Researcher: The target is a DUF637 domain-containing protein from Erwiniaceae, possibly just one domain of it: MRELNNNEIASVAGAGLFSDIGKGVGFLVGSVIDQGASAGGLTTSCVDAVTQLGGGIGKILELNISGAINDIGAGVVGLLKYAIDSVNSLSLSANA

The starting design is a 64-residue minibinder: GSDSDGSEDIVKAVIRIILDIARSGISILVSAASRAGPDDAERAAEIEREANEMIREIERLLDS

Structure prediction before any mutation:
């Protein structure tokens, strides 16, 4: 029965390894993009969206397809909103 | 303004990189979901359609 033991906790904790790797890669990629965007004068950040996208790709490797759809979908929409905001930033510059 | 040509070029390059990443994410999602089941495949296809429409609008704005 049932005292929860460290083995059960360790099993659950191990279930996110590829998602964590994917988030790390996404964070690095997103951070590089944000550095370039800052040089162009953008004040918005894409790193959260790219990190989430990376985590979602990692969930595919964990065979967590439902979670991957959630994370990749949110990440893609977030990136496209970032792109829309960036296009609007160009419009505001022209309108200055 | 002419003074912001360099900044505008950088912003456009960033936007194009973002679109490429989004396209790659969609492709990976659809491929994985098609192997999972009909509900997941349908959800992925819905995201693909919405994302492609947003991408087309962004590209249209960039080309103008």
């Amino acid at each position: 029965m049932r005292e929860l033991n460290n083995n059960e906790i360790a099993s659950v904790a191990g279930a996110g390894l590829f998602s964590d790797i994917g988030k790390g890669v996404g964070f690095l990629v997103g951070s590089v993009i944000d550095q370039g965007a800052s040089a162009g004068g953008l004040t918005t950040s894409c790193v959260d969206a790219v990190t989430q996208l990376g985590g979602g790709i990692g969930k595919i490797l964990e065979l967590n397809i439902s979670g991957a759809i959630n994370d990749i979908g949110a990440g893609v929409v977030g990136l496209l909103k970032y792109a829309i905001d960036s296009v609007n930033s160009l419009s505001l510059s022209a309108n200055a | 303004g002419s003074d912001s040509d360099g900044s505008e070029d950088i912003v456009k390059a960033v936007i194009r990189i973002i679109l490429d990443i989004a396209r790659s994410g969609i492709s990976i999602l659809v491929s994985a979901a098609s192997r999972a089941g009909p509900d997941d495949a349908e959800r992925a296809a819905e995201i693909e359609r919405e994302a492609n429409e947003m991408i087309r609008e962004i590209e249209r704005l960039l080309d103008s």

How does it sit?

Modeller: Every structure and outcome here is computed, and none is measured. Two binder helices lie against a largely helical, hydrophobic surface. The first runs from target G40, past L79 and Y82, to I65. The second returns along target I69, L80 and V87.

Researcher: Do binder mutations L19M and L29F give the target a stronger partner?

Modeller: No, a weaker one is predicted. M19 only grazes target L80 and A83. F29 keeps target I69 and I72 and adds G73, but binder A36 loses target I65. The rigid ring may displace that end of the helix. The starting design remains the incumbent.

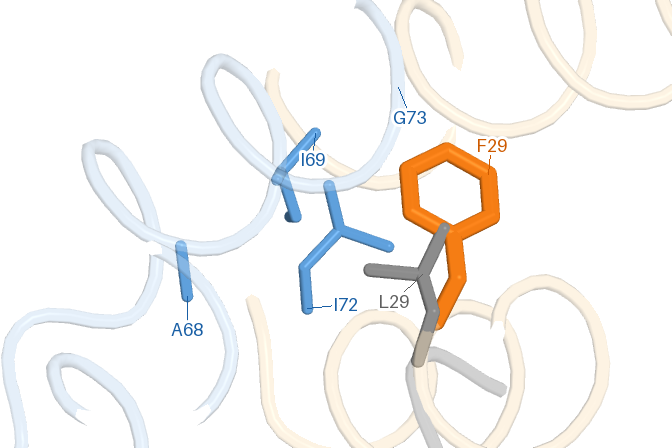
L29F beside target I69, I72 and G73, with the old side chain gray, the new one orange and target residues blue. Throughout, dashed lines are the polar contacts of just the one model drawn; some don't hold up in repeat predictions, and the text doesn't count them.

Researcher: Is binding gained or reduced with S7K, I15V and I58T?

Modeller: Gained, in the prediction, so this mutant becomes the incumbent. K7 still meets target G40, V15 trades target S86 for A83, and T58 gives up target L80 and I84, keeping A83. Binder M54 now reaches target V77 and I84. Smaller side chains may let the helices settle, though no mutation can be credited alone.

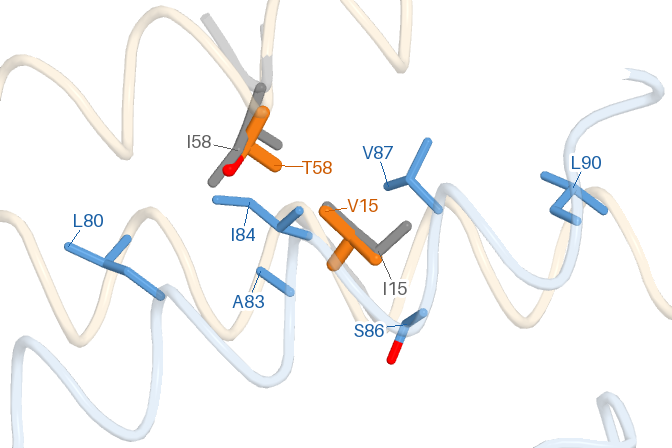
I58T and I15V with target L80, A83, I84, S86 and V87.

Researcher: Do V14P and D40E bring about stronger binding than the incumbent's?

Modeller: No, predicted binding weakens greatly. P14 shifts from target A37 to G36, and E40 lacks the aspartate's hydrogen bond to target S66. Binder K7, E8 and K12 lose contacts too, which suggests that proline distorts the first helix.

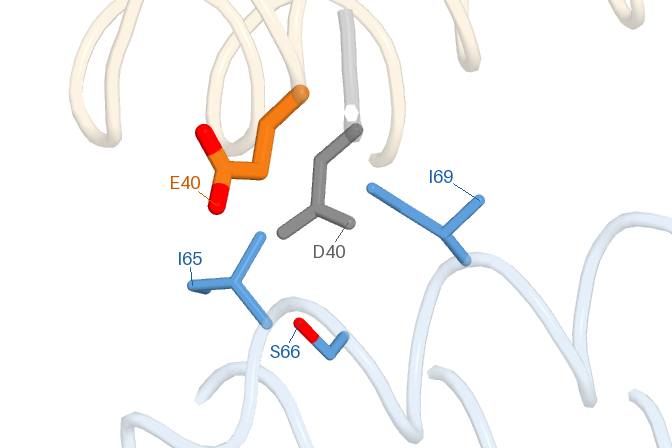
D40E near target I65, S66 and I69.

Researcher: Would a mutant with I26V and T58F lose grip?

Modeller: Yes, its modelled grip loosens sharply. V26 still touches target V76. F58 adds target I84 and V87, but binder I10, V11 and K12 lose contacts. The ring may wedge the partners apart.

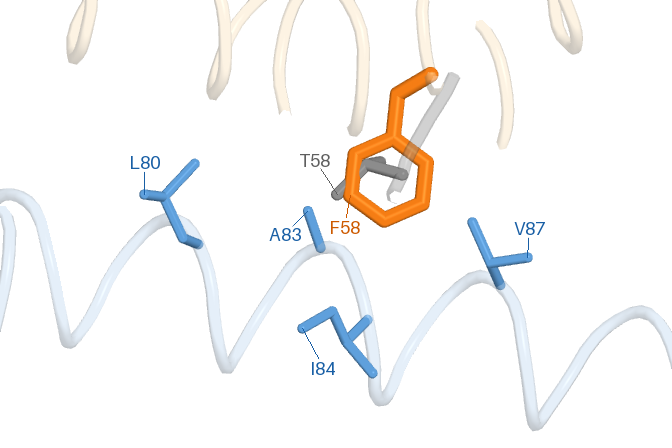
T58F among target L80, A83, I84 and V87.

Researcher: Do I18Y, I26V and D40N improve or worsen binding?

Modeller: Neither; the prediction looks neutral, and the incumbent stays. Y18 keeps target I33, C46, L79 and Y82 and adds A83, so there seems to be room for a ring. V26 holds target V76, while N40 loses the hydrogen bond to target S66 with no evident net cost.

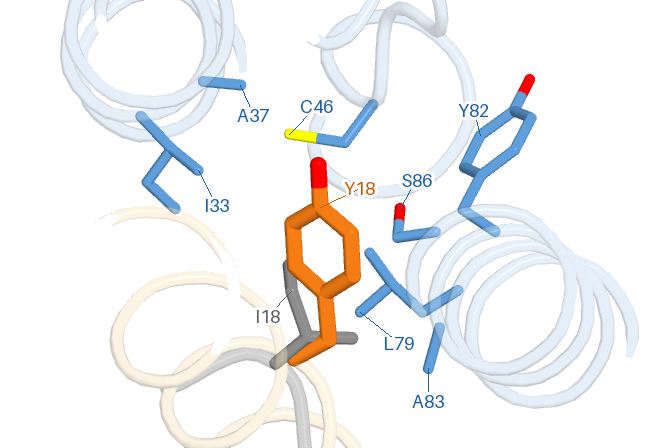
I18Y with target I33, C46, L79, Y82 and A83.

Researcher: Do D3P and L29M make a stronger partner?

Modeller: Yes, a stronger one is predicted, and it takes over as incumbent. Position 3 has no lasting target contact either way. M29 keeps target I69 and I72, and binder A33 now joins it against I69. Flexible methionine may fit there better than branched leucine or rigid phenylalanine.

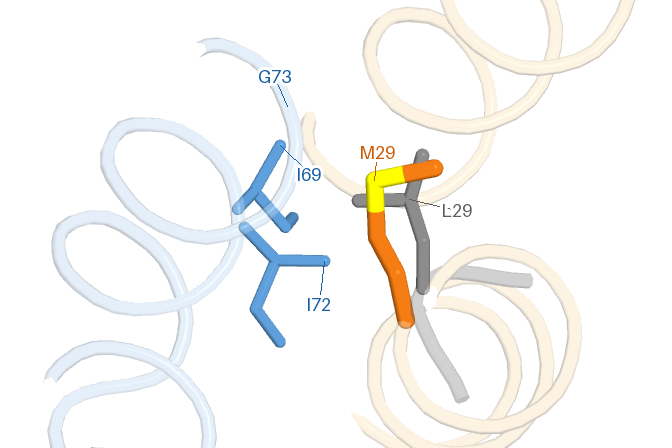
L29M beside target I69, I72 and G73.

Researcher: Is binding gained or reduced with I10E, M29L and T58I?

Modeller: Reduced, as computed. E10 hydrogen-bonds to the backbone of target G40, but puts a charge where a hydrophobic side chain sat. L29 touches the same residues as methionine. I58 regains target L80 and I84, while binder V15 loses target A83, perhaps through crowding. Any of these could contribute.

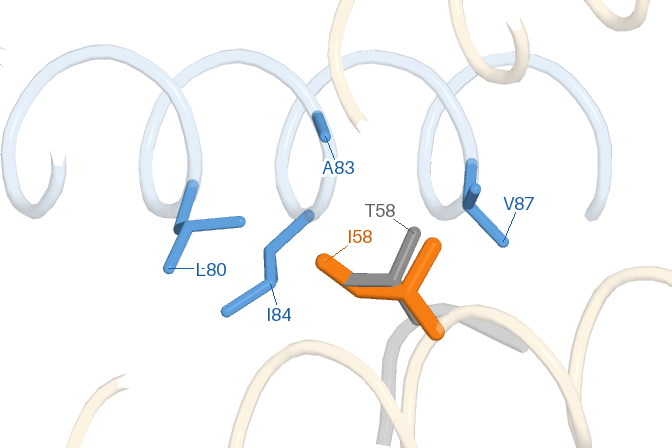
T58I with target L80, A83, I84 and V87.

Researcher: Do I17Y, I18M and M54D bring about stronger binding?

Modeller: No, it is expected to weaken. Y17 stays on target I33, and M18 swaps target C46 for A83. D54 loses target V77 and K81 and sets a carboxylate against L80 and I84. Burying that charge is a plausible cost.

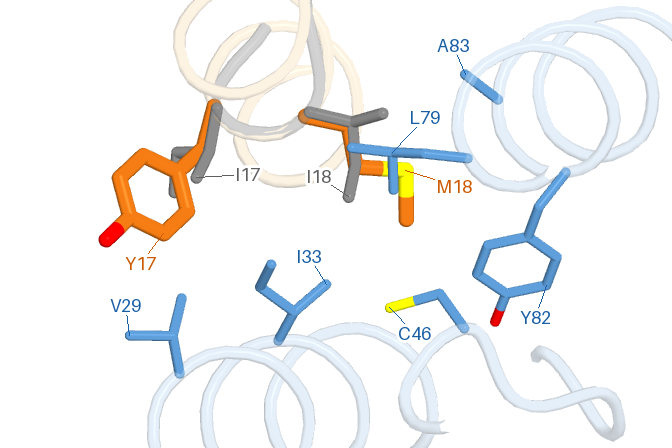
I18M and I17Y near target I33, C46, L79, Y82 and A83.

Researcher: Would G1S and D9A loosen the grip?

Modeller: No, the predicted grip tightens, making this the incumbent. Neither position has a persistent target contact before or after, and binder D40 even loses its hydrogen bond to target S66. The contacts don't explain the gain, though alanine may steady the first helix.

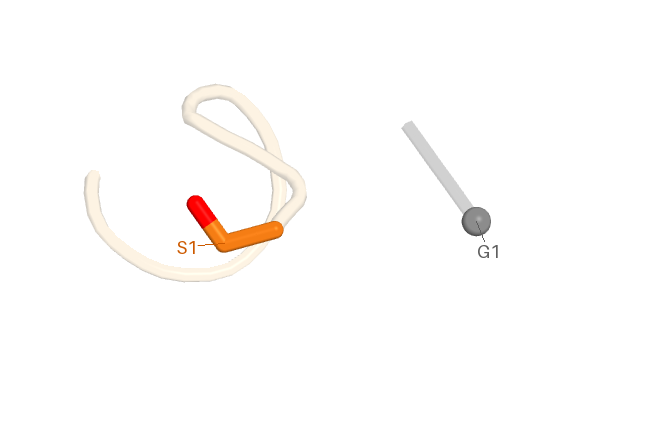
G1S, with the old binder laid onto the new pose and no target residue close enough to draw.

Researcher: Do V14P, I18V and D40E improve or worsen binding?

Modeller: They worsen it in the model. P14 keeps target A37 but loses Y82, while V18 and E40 retain their partners. Binder K7, E8 and I10 lose contacts, again suggesting a disturbed helix, although V14P is never separated from D40E.

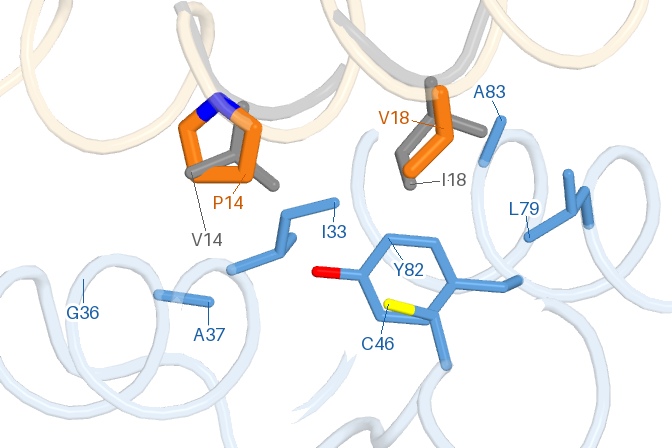
I18V and V14P with target I33, A37, C46, L79 and Y82.

Researcher: Do V15M and I26V give the target a stronger partner?

Modeller: No, the prediction is for a weaker one. M15 adds target Y82 and S86, but binder V11 loses target S86 and binder K12 loses target L90. V26 keeps its contact and appeared earlier in a neutral mutant, so crowding by methionine seems the likelier cause.

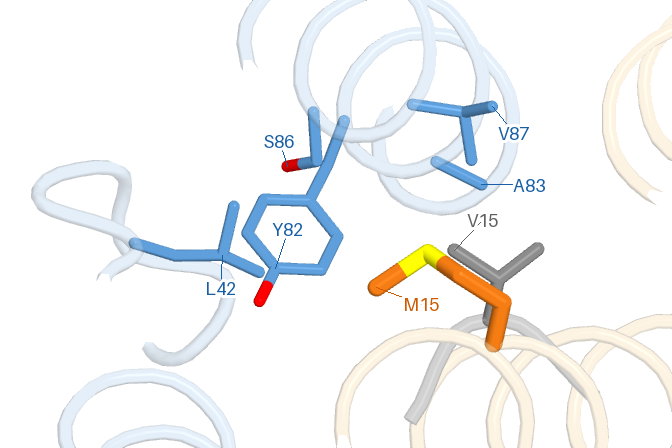
V15M beside target Y82, A83, S86 and V87.

Researcher: Is binding gained or reduced with A22L and I47Y?

Modeller: Greatly reduced, by prediction. L22 spreads from target L80 to V76 and L79, and Y47 from target G73 to I69. Meanwhile binder V15, I21 and M54 lose contacts. Either larger side chain could be propping the interface open.

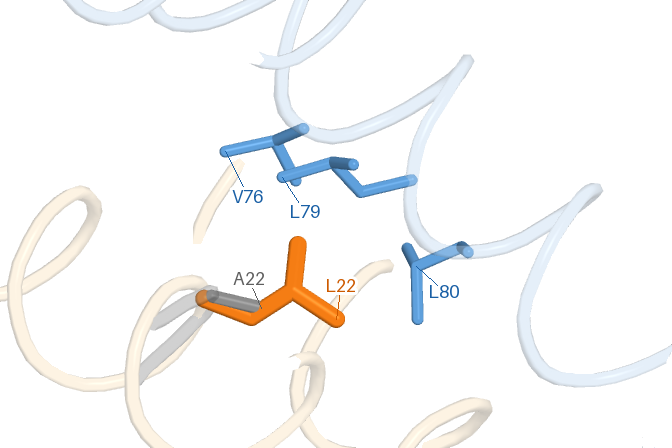
A22L against target V76, L79 and L80.

Researcher: Do I18A, A36L and A44R bring about stronger binding?

Modeller: No, computed binding weakens a great deal. A18 keeps only target L79, losing I33, C46 and Y82, which probably leaves a hydrophobic cavity. L36 adds target I69, and R44 merely brushes it, as alanine did.

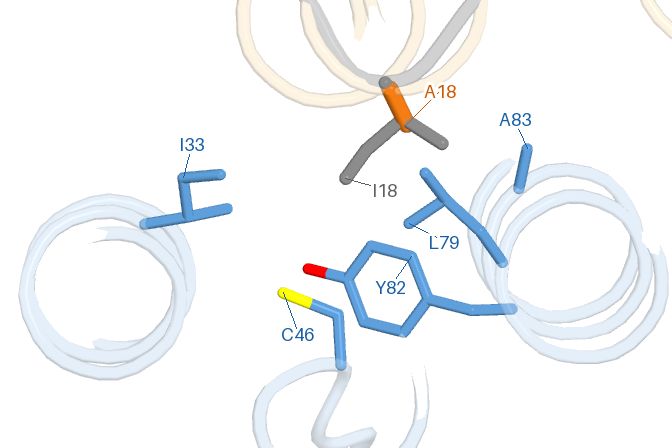
I18A with target I33, C46, L79, Y82 and A83.

Researcher: Would a mutant with I10M, M29L and L61T lose grip?

Modeller: Yes, its grip is predicted to loosen. M10 trades target A39 for G36. L29 keeps its partners, as does T61, though threonine offers target V87 less hydrophobic surface. Both returns to leucine at 29 fare worse, but each comes with other mutations.

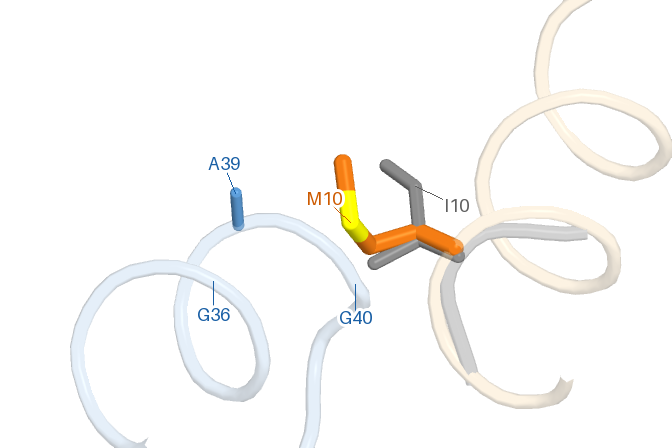
I10M near target G36, A39 and G40.

Researcher: Do K7R, I21L and D40N improve or worsen binding?

Modeller: Neither; modelled binding is about the same, so the incumbent stands. R7 keeps target G40, and N40 keeps target I69. L21 exchanges firm contact with target L79 for light touches on I33, V50, L53 and L79. These conservative swaps appear tolerated together.

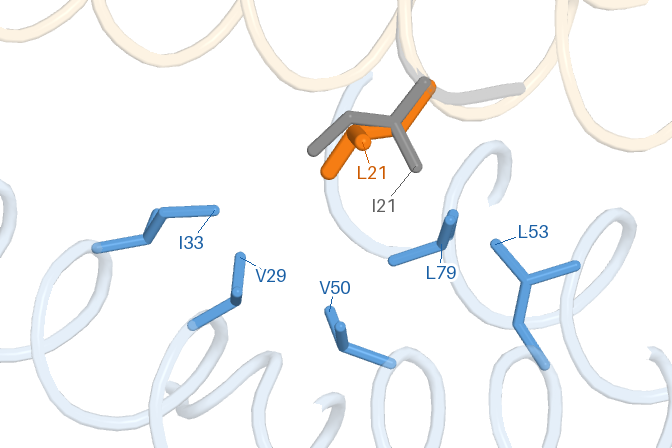
I21L among target I33, V50, L53 and L79.

Researcher: Do I10Q and V14W make a stronger partner?

Modeller: No, a much weaker one is predicted. Q10 lets go of target A39 and G40, and W14 leaves target A37 and Y82 for I33. Binder V11 and I18 also lose contacts. Tryptophan is probably too bulky for such a close approach, and polar glutamine may add to the loss.

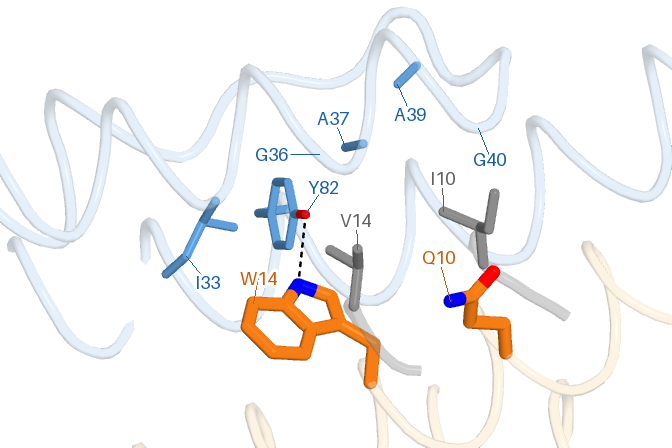
V14W and I10Q with target I33, A37, A39, G40 and Y82.

Researcher: Is binding gained or reduced with E8A and I26V?

Modeller: Neither; it is essentially unchanged in the prediction, and the incumbent stays. A8 only skims target L90, where glutamate rested against it, and V26 still meets target V76. Neither longer side chain seems essential.

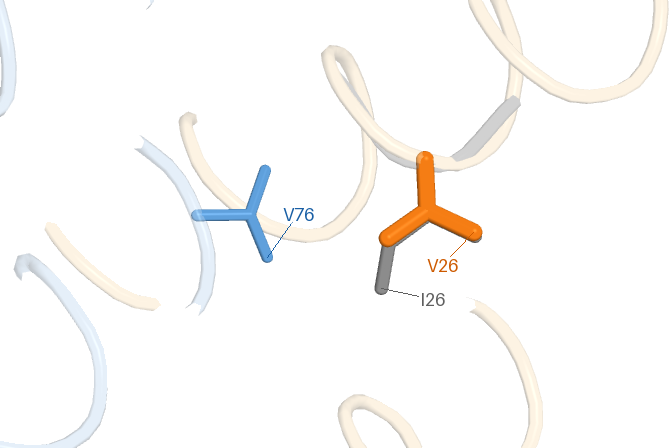
I26V beside target V76.

Researcher: Which design comes out best overall?

Modeller: The one carrying G1S, D3P, S7K, D9A, I15V, L29M and I58T. It is predicted to bind far better than the start, with a confidently modelled interface: SSPSDGKEAIVKAVVRIILDIARSGISIMVSAASRAGPDDAERAAEIEREANEMIRETERLLDS

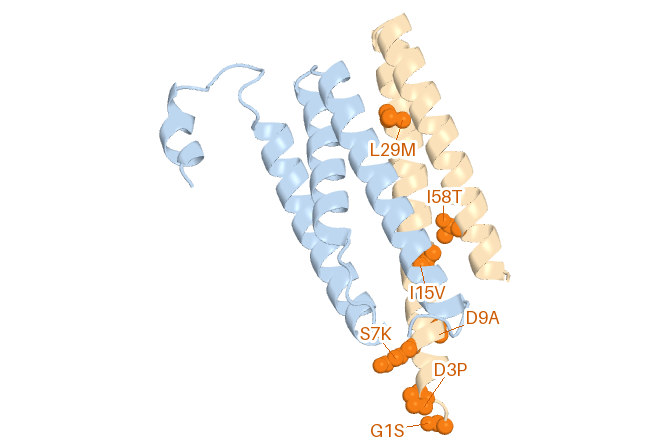
The final complex, with the target pale blue, the binder pale orange and side chains that differ from the start as orange spheres.

Researcher: What does this target want from a binder?

Modeller: The predictions favor closely fitted hydrophobic side chains on intact helices, though the mutations come in groups, so each position's role is inferred. Binder 18 needs enough bulk to fill the space among target I33, C46, L79 and Y82, as isoleucine or tyrosine does. Binder I10, V11 and V14 cover the patch around target A37 and G40. Methionine suits binder 29 against target I69 and I72, and binder 54 against target V77, L80 and I84, while binder L61 covers target V87.

Small side chains are favored facing target L80 and A83: binder A22, V15 and T58. Binder 26 tolerates valine, and binder 40 asparagine.

The predictions argue against proline or tryptophan at binder 14, alanine at 18, charge at 10 or 54, and extra bulk at 15, 22, 47 or 58. A side chain that touches more of this target often does so while other contacts are lost.